# Editing a minibinder against a MarR-type domain

The target is a MarR-type helix-turn-helix domain-containing protein from Alphaproteobacteria, and the binder is a small protein with three helices.

Target sequence: MAGEDLSPTQYAALATILRYGEVSQNHLGRLTAMDPSTISIVVRKLLKQGLIKRSNSDTDQRLTIITLTDAGAHYTLERLERSMEVGQRLLSPLSPEEQATLLELLHRIGSED

Starting binder: PPSRRERARRVFEALRPIFEEAAKNLDPEERVGLAFFFSDLAAEAGGGMDPPEILPEAFRVLR

Co-folded model of the target and the binder:
Amino acid sequence: MAGEDLSPTQYAALATILRYGEVSQNHLGRLTAMDPSTISIVVRKLLKQGLIKRSNSDTDQRLTIITLTDAGAHYTLERLERSMEVGQRLLSPLSPEEQATLLELLHRIGSED
Amino acid sequence: PPSRRERARRVFEALRPIFEEAAKNLDPEERVGLAFFFSDLAAEAGGGMDPPEILPEAFRVLR
């Protein structure tokens, strides 16, 4: 059970929780583009594996939030470096100066009408 | 002028074919990383600091 490779869907959920710190189950589903039944199954599996935990929100006791356990955080961080290198590989043909220019050009695309 | 959300969406759509092509050679965990990268790039280029609006679309494209 522990040490089994997680599905891509489970990893997406963990990485998203890591990014946001804490999220409700419904919010997590929206962020990861999972419908309510899918996110419910994912959350249940991650709880069983000891990678996430539920608690009540400090600001609204009716709101259940999800956070990573220490094990969940370590598991996710170990994989995050490899998955984040993907963006670096995509941009690697460009010099740092060319990458800055690309961002500037993309900004123009978004801003111009 | 376009909102930050609309600017990020325009950049996201312009980049979509490039990221879809890049995803073909990636394993599923790498595709998750690409989705975050794609979302962050689109949001930053669109002048936004709140990637949650693009992230679900990036996951849909790269999943």

The site is mostly helical. One side includes target A12, A15, R19, Y20 and L31. The other runs from target S83 and V86 through L90 and L91 to L103, L106 and G110. Binder helix 2 spans both sides, with helices 1 and 3 flanking it.

Every structure and binding outcome here comes from computation, and none from measurement. Each trial edits the template, meaning the best design so far, and is compared with it.

## Trial 1: R to K at position 7

Problem: Is R to K at position 7 a gain, a loss or neutral for predicted binding?

Solution: Neutral, and the template stays. In binder helix 1, R7 rests against target G110 and S111, and lysine keeps both contacts. Both side chains are long, flexible and positive, which probably makes them interchangeable here.

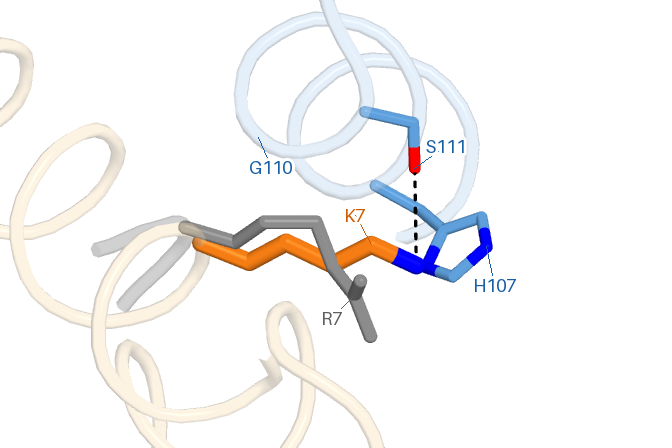
R to K at position 7 beside target H107, G110 and S111, with the old side chain gray, the new one orange and target residues blue. In every panel, a dashed line is a polar contact in that particular model; the text follows the consensus of the predictions, so the two can differ.

## Trial 2: G to V at position 33, F to L at position 37, E to R at position 44

Problem: Is predicted binding tighter or looser after these three edits to helix 2?

Solution: Looser, so none is kept. Binder V33 settles against target S83, which glycine only grazes. However, binder F37 lies against target G87 and L91, while the smaller leucine merely brushes G87 and L90. Binder R44 retains the contact with target L103, but binder D40 loses its salt bridge to target R19. Poorer packing and the broken bridge may both matter, though no single edit can be blamed.

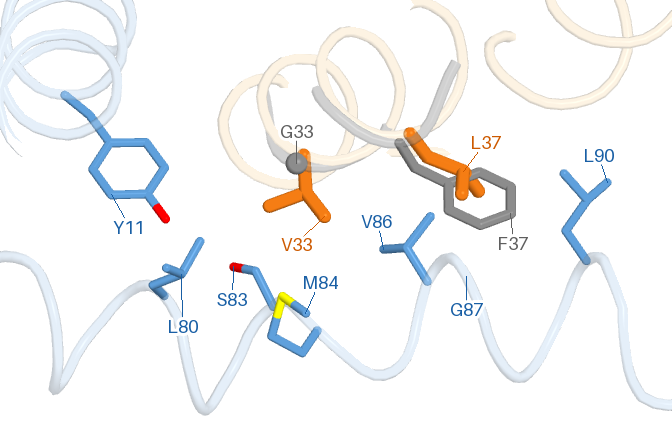
G to V at position 33 and F to L at position 37, with target residues including S83, G87 and L90.

## Trial 3: G to A at position 33

Problem: Which word fits the predicted binding after G to A at position 33, stronger or weaker?

Solution: Stronger, and this becomes the template. Binder G33 hardly reaches target S83 and M84, whereas alanine's methyl group sits against S83. Binder F38 replaces F19 against target L90, and binder F36 loses target T16. Alanine may fill a small gap and steady helix 2, but the shifts elsewhere leave the cause uncertain.

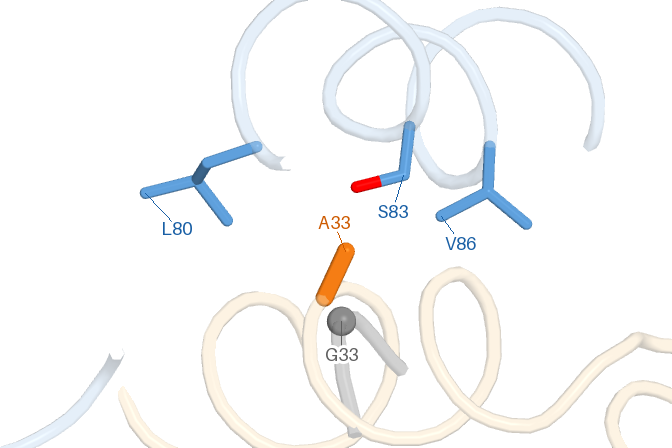
G to A at position 33, with target L80, S83 and V86.

## Trial 4: D to Y at position 40

Problem: How does D to Y at position 40 alter predicted recognition of the target?

Solution: Recognition worsens sharply, and the edit is dropped. In helix 2, binder D40 forms a salt bridge with target R19. With tyrosine, the binder cannot be placed reliably, so there are no new contacts to read. Losing the negative charge and adding a bulky ring are both plausible causes.

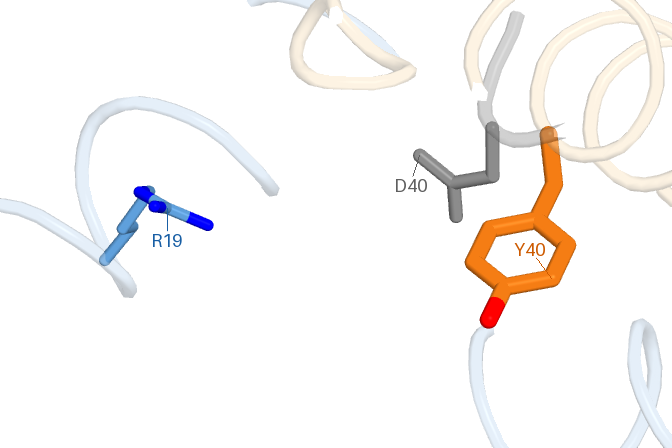
D to Y at position 40, with target R19.

## Trial 5: V to I at position 32, D to A at position 40, E to R at position 44

Problem: Could these three edits give the binder a tighter predicted hold?

Solution: No, a far looser hold, and the template stands. In the template's helix 2, V32 meets target Y11 and A12, D40 pairs with target R19, and E44 touches target L103. The variant yields no trustworthy model of the complex. Removing the aspartate again accompanies a large loss, but the other edits may contribute.

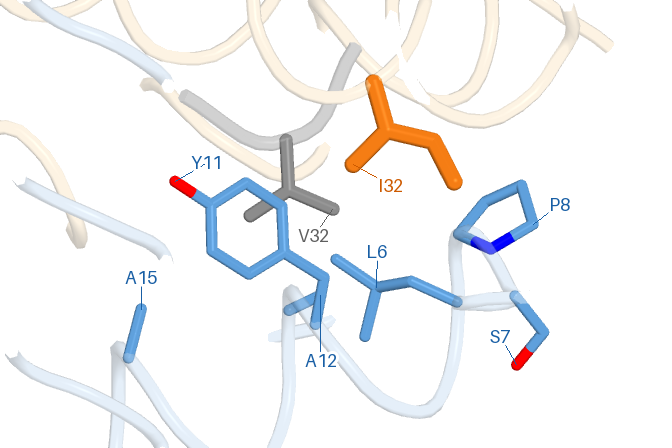
V to I at position 32, with target residues including P8, Y11 and A12.

## Trial 6: L to M at position 55

Problem: Does L to M at position 55 count as a gain, a loss or neutral for predicted binding?

Solution: A loss, so leucine stays. In helix 3, binder L55 only skims target T16, Y20 and L31, while methionine makes fuller contact with Y20 and L31. That does not explain the loss. Methionine's flexibility may carry a cost, or leucine may better support the binder's fold.

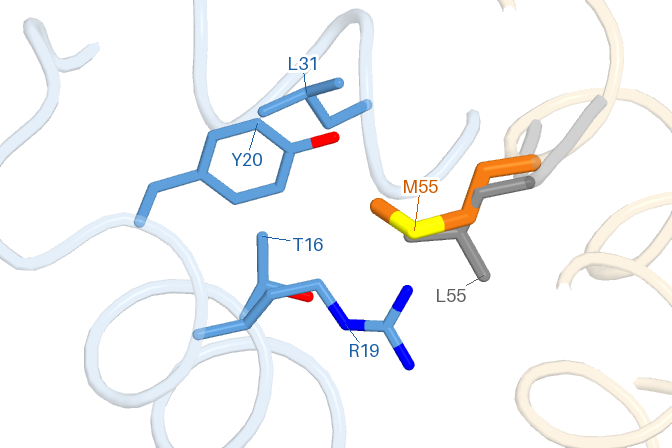
L to M at position 55, with target T16, R19, Y20 and L31.

## Trial 7: E to K at position 44

Problem: Tighter or looser predicted binding after E to K at position 44?

Solution: Looser, and glutamate is retained. Either side chain reaches from binder helix 2 to target L103. Elsewhere, binder F19 replaces F38 against target L90, binder F36 regains target T16, and binder D50 forms a salt bridge with target R19. These contacts offer no clear explanation. Every variant with a positive residue at position 44 fares worse, suggesting that charge matters, although only this trial isolates the position.

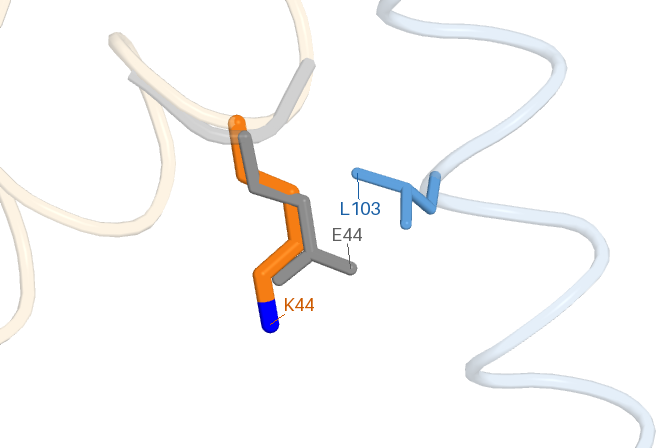
E to K at position 44, with target L103.

## Trial 8: P to S at position 52

Problem: Is binding predicted to be stronger or weaker with P to S at position 52?

Solution: Stronger, and serine joins A33 in the template. Binder residue 52 lies against target Y20 before and after, so the contacts do not account for the gain. Serine lacks proline's rigid ring and may let the start of helix 3 settle more comfortably.

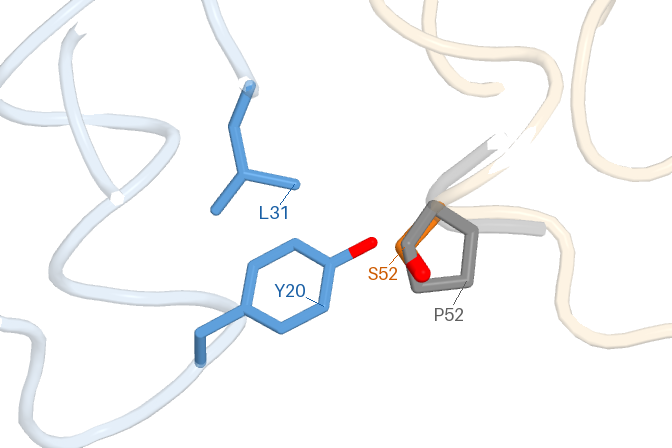
P to S at position 52, with target Y20 and L31.

## Trial 9: A to G at position 33

Problem: What does A to G at position 33 do to predicted recognition?

Solution: Recognition is essentially unchanged, and alanine stays. Without the methyl group, binder residue 33 only grazes target S83, while binder F36 picks up target T16. This reverses trial 3 without a matching loss, so alanine's advantage may be modest or depend on the rest of the binder, which now carries S52.

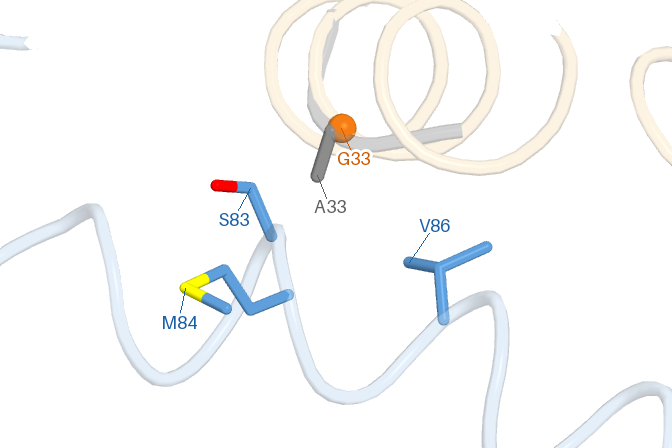
A to G at position 33, with target S83, M84 and V86.

## Trial 10: G to A at position 46

Problem: Could G to A at position 46 tighten the modelled hold on the target?

Solution: No, the hold stays similar, and the edit is not kept. Binder residue 46, near the end of helix 2, makes no lasting contact with the target in either form. Alanine generally favors helices more than glycine does, but no benefit shows here.

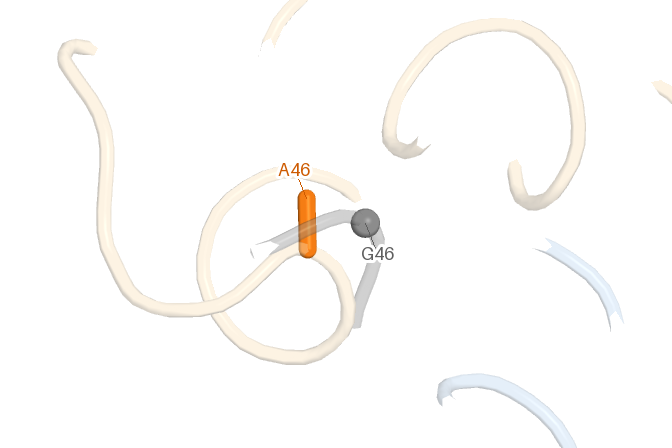
G to A at position 46, with no target residue near enough to draw.

## Trial 11: L to A at position 15

Problem: Gain, loss or neutral: how does L to A at position 15 affect predicted binding?

Solution: Loss, so leucine remains. Binder L15 reaches from helix 1 to target L106, and alanine loses that contact. Binder R7 also slips off target S111. The longer nonpolar side chain probably helps bury L106 and keep helix 1 seated.

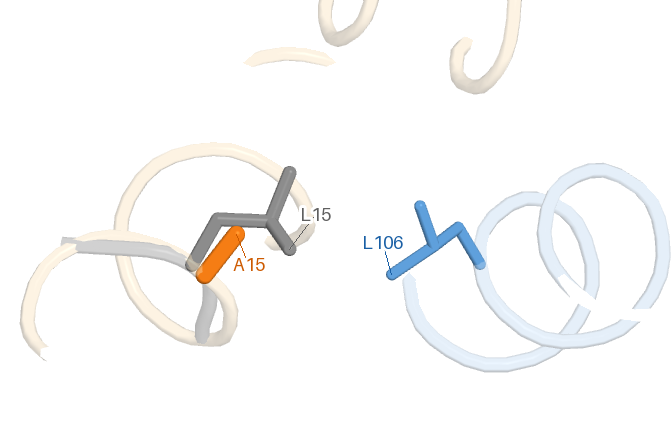
L to A at position 15, with target L106.

## Trial 12: P to Y at position 28

Problem: Is binding expected to be tighter or looser after P to Y at position 28?

Solution: Neither, really, and the template stands. At the start of helix 2, binder P28 touches target P8. Tyrosine keeps that contact, reaches target Y11 and hydrogen-bonds to the backbone of target L6, while binder A33 adds target M84. The additions bring no clear benefit, perhaps because a hydrogen bond at the interface's edge competes with water.

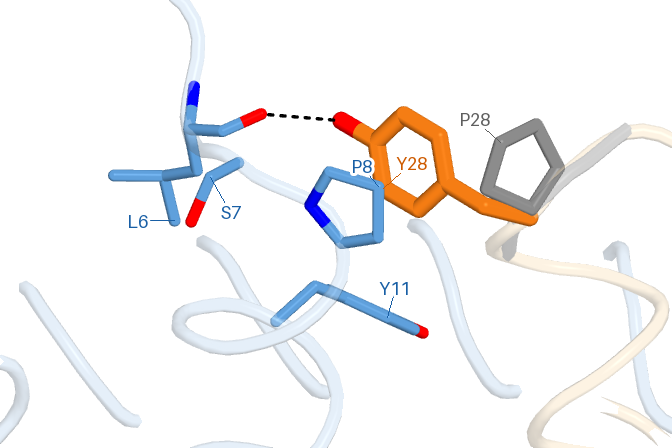
P to Y at position 28, with target L6, S7, P8 and Y11.

## Trial 13: A to P at position 33

Problem: Stronger or weaker: which describes predicted binding after A to P at position 33?

Solution: Neither; it is about equal, and alanine stays. Proline keeps the contact with target S83. Binder R10 shifts its hydrogen bond from the backbone of target E112 to that of S111, and binder P2 meets E112. Binder R7 loses target S111, and binder E29 loses a salt bridge to target R82. Proline often disrupts helices, so its tolerance here may reflect a position fairly early in helix 2.

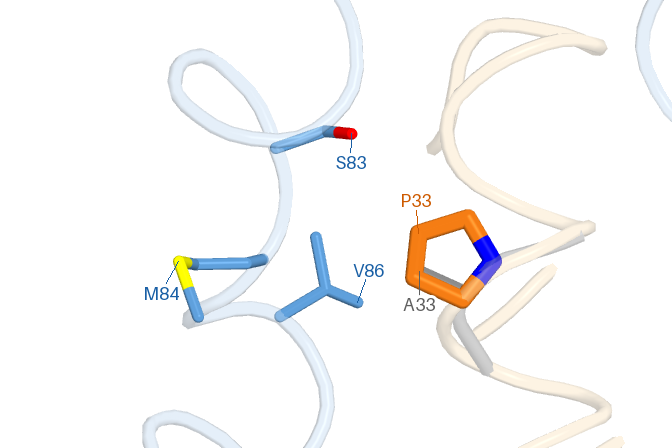
A to P at position 33, with target S83, M84 and V86.

## Trial 14: F to H at position 37

Problem: How does F to H at position 37 change modelled recognition of the target?

Solution: Recognition worsens greatly, and phenylalanine stays. Binder F37 covers target G87 and L91, while histidine only brushes G87. Helix 1 also shifts its contacts: binder R7 and R10 lose their packing around target G110, and binder A8 and V11 move onto target I109. Glycine leaves room on the target surface that a large nonpolar ring probably fills better than a smaller, polar one. Leucine's poor contact in trial 2 fits this reading.

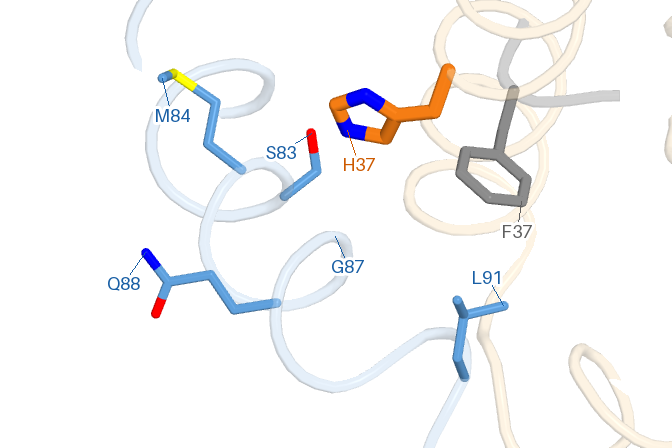
F to H at position 37, with target residues including G87, Q88 and L91.

## Trial 15: R to L at position 7

Problem: Could R to L at position 7 give a tighter predicted hold?

Solution: No, a much looser hold, and the edit is discarded. Binder R7 lies along target G110 and S111, but with leucine the complex cannot be modelled with confidence. Since lysine is tolerated, this position seems to need length, positive charge or both.

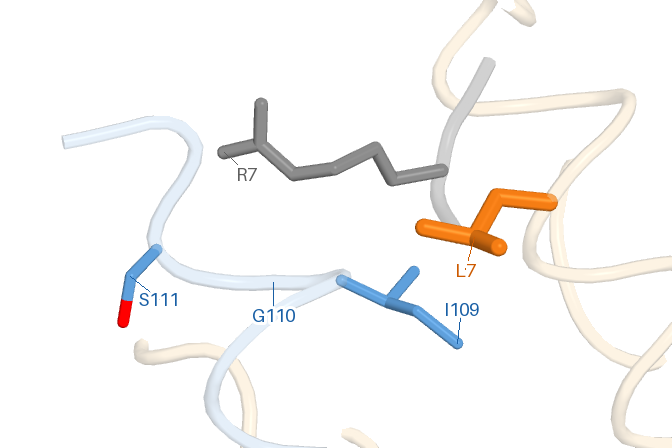
R to L at position 7, with target I109, G110 and S111.

## Trial 16: F to W at position 36

Problem: Would you label F to W at position 36 a gain, a loss or neutral for predicted binding?

Solution: A large loss, so the template is unchanged. In helix 2, binder F36 rests against target A15 and R19. Tryptophan keeps R19 but trades A15 for T16 and Y20, while binder E30 gains target V86. The larger ring may not fit the space beside A15, and its new contacts apparently do not compensate.

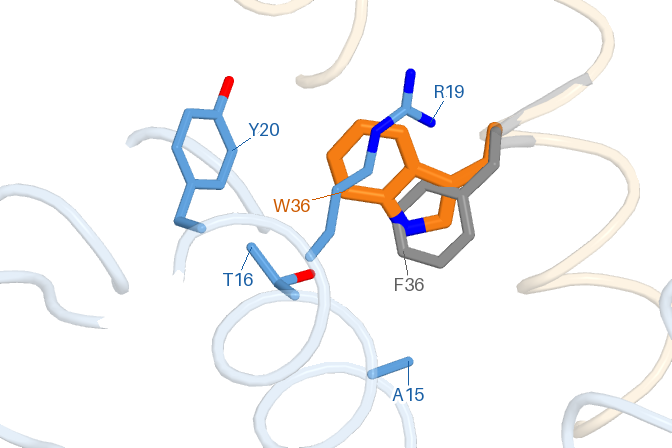
F to W at position 36, with target A15, T16, R19 and Y20.

## Trial 17: A to S at position 8, F to Y at position 38, M to A at position 49

Problem: Tighter or looser predicted binding after these three edits?

Solution: Tighter, and all three enter the template. Binder positions 8 in helix 1, 38 in helix 2 and 49 in a loop have no persistent target contact before or after. The new contact is between binder I18 and target L90. The edits may adjust how the binder's helices sit together, but none can be credited alone.

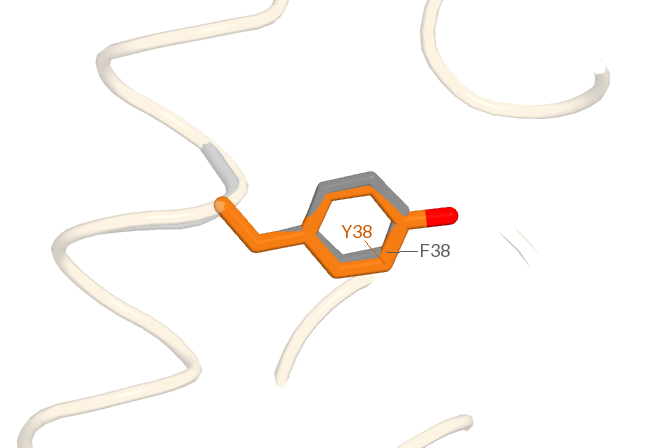
F to Y at position 38, with no target residue near enough to draw.

## The best design

The best design comes from trial 17 and carries S8, A33, Y38, A49 and S52. It is predicted to bind far better than the start, with a confidently modelled interface.

Final binder: PPSRRERSRRVFEALRPIFEEAAKNLDPEERVALAFFYSDLAAEAGGGADPSEILPEAFRVLR

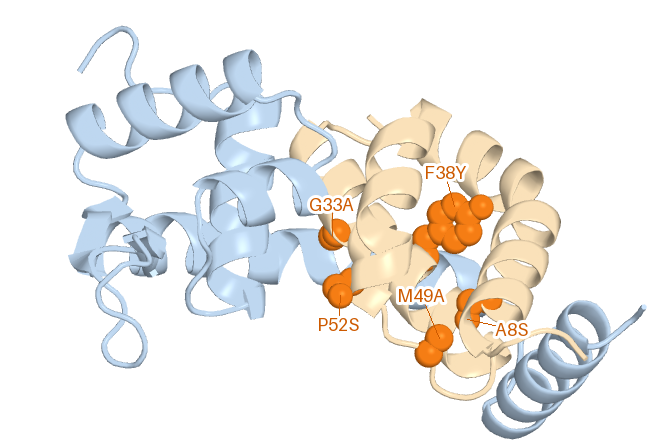
The final complex, with the target pale blue, the binder pale orange and side chains that differ from the start as orange spheres.

## What this target wants

The predictions favor a helix 2 with phenylalanine at binder position 36 against target A15 and R19, phenylalanine at 37 over target G87 and L91, and aspartate at 40 paired with target R19. In helix 1, they favor a long positive side chain at 7 beside target G110 and S111, and leucine at 15 against target L106. The final model also has binder V11 and L41 around L106, and binder F59 against target A12, L31 and T32, though no trial edits these.

Serine is preferred to proline at binder position 52, beside target Y20. Position 33, facing target S83, accepts alanine, glycine or proline, with an uncertain edge for alanine. Positions away from the target can matter too, as S8, Y38 and A49 do as a group.

The predictions argue against tryptophan at binder position 36, histidine at 37, losing the acid at 40, leucine at 7, alanine at 15, lysine at 44 and methionine at 55. Extra contacts alone are a poor guide to predicted binding at this site.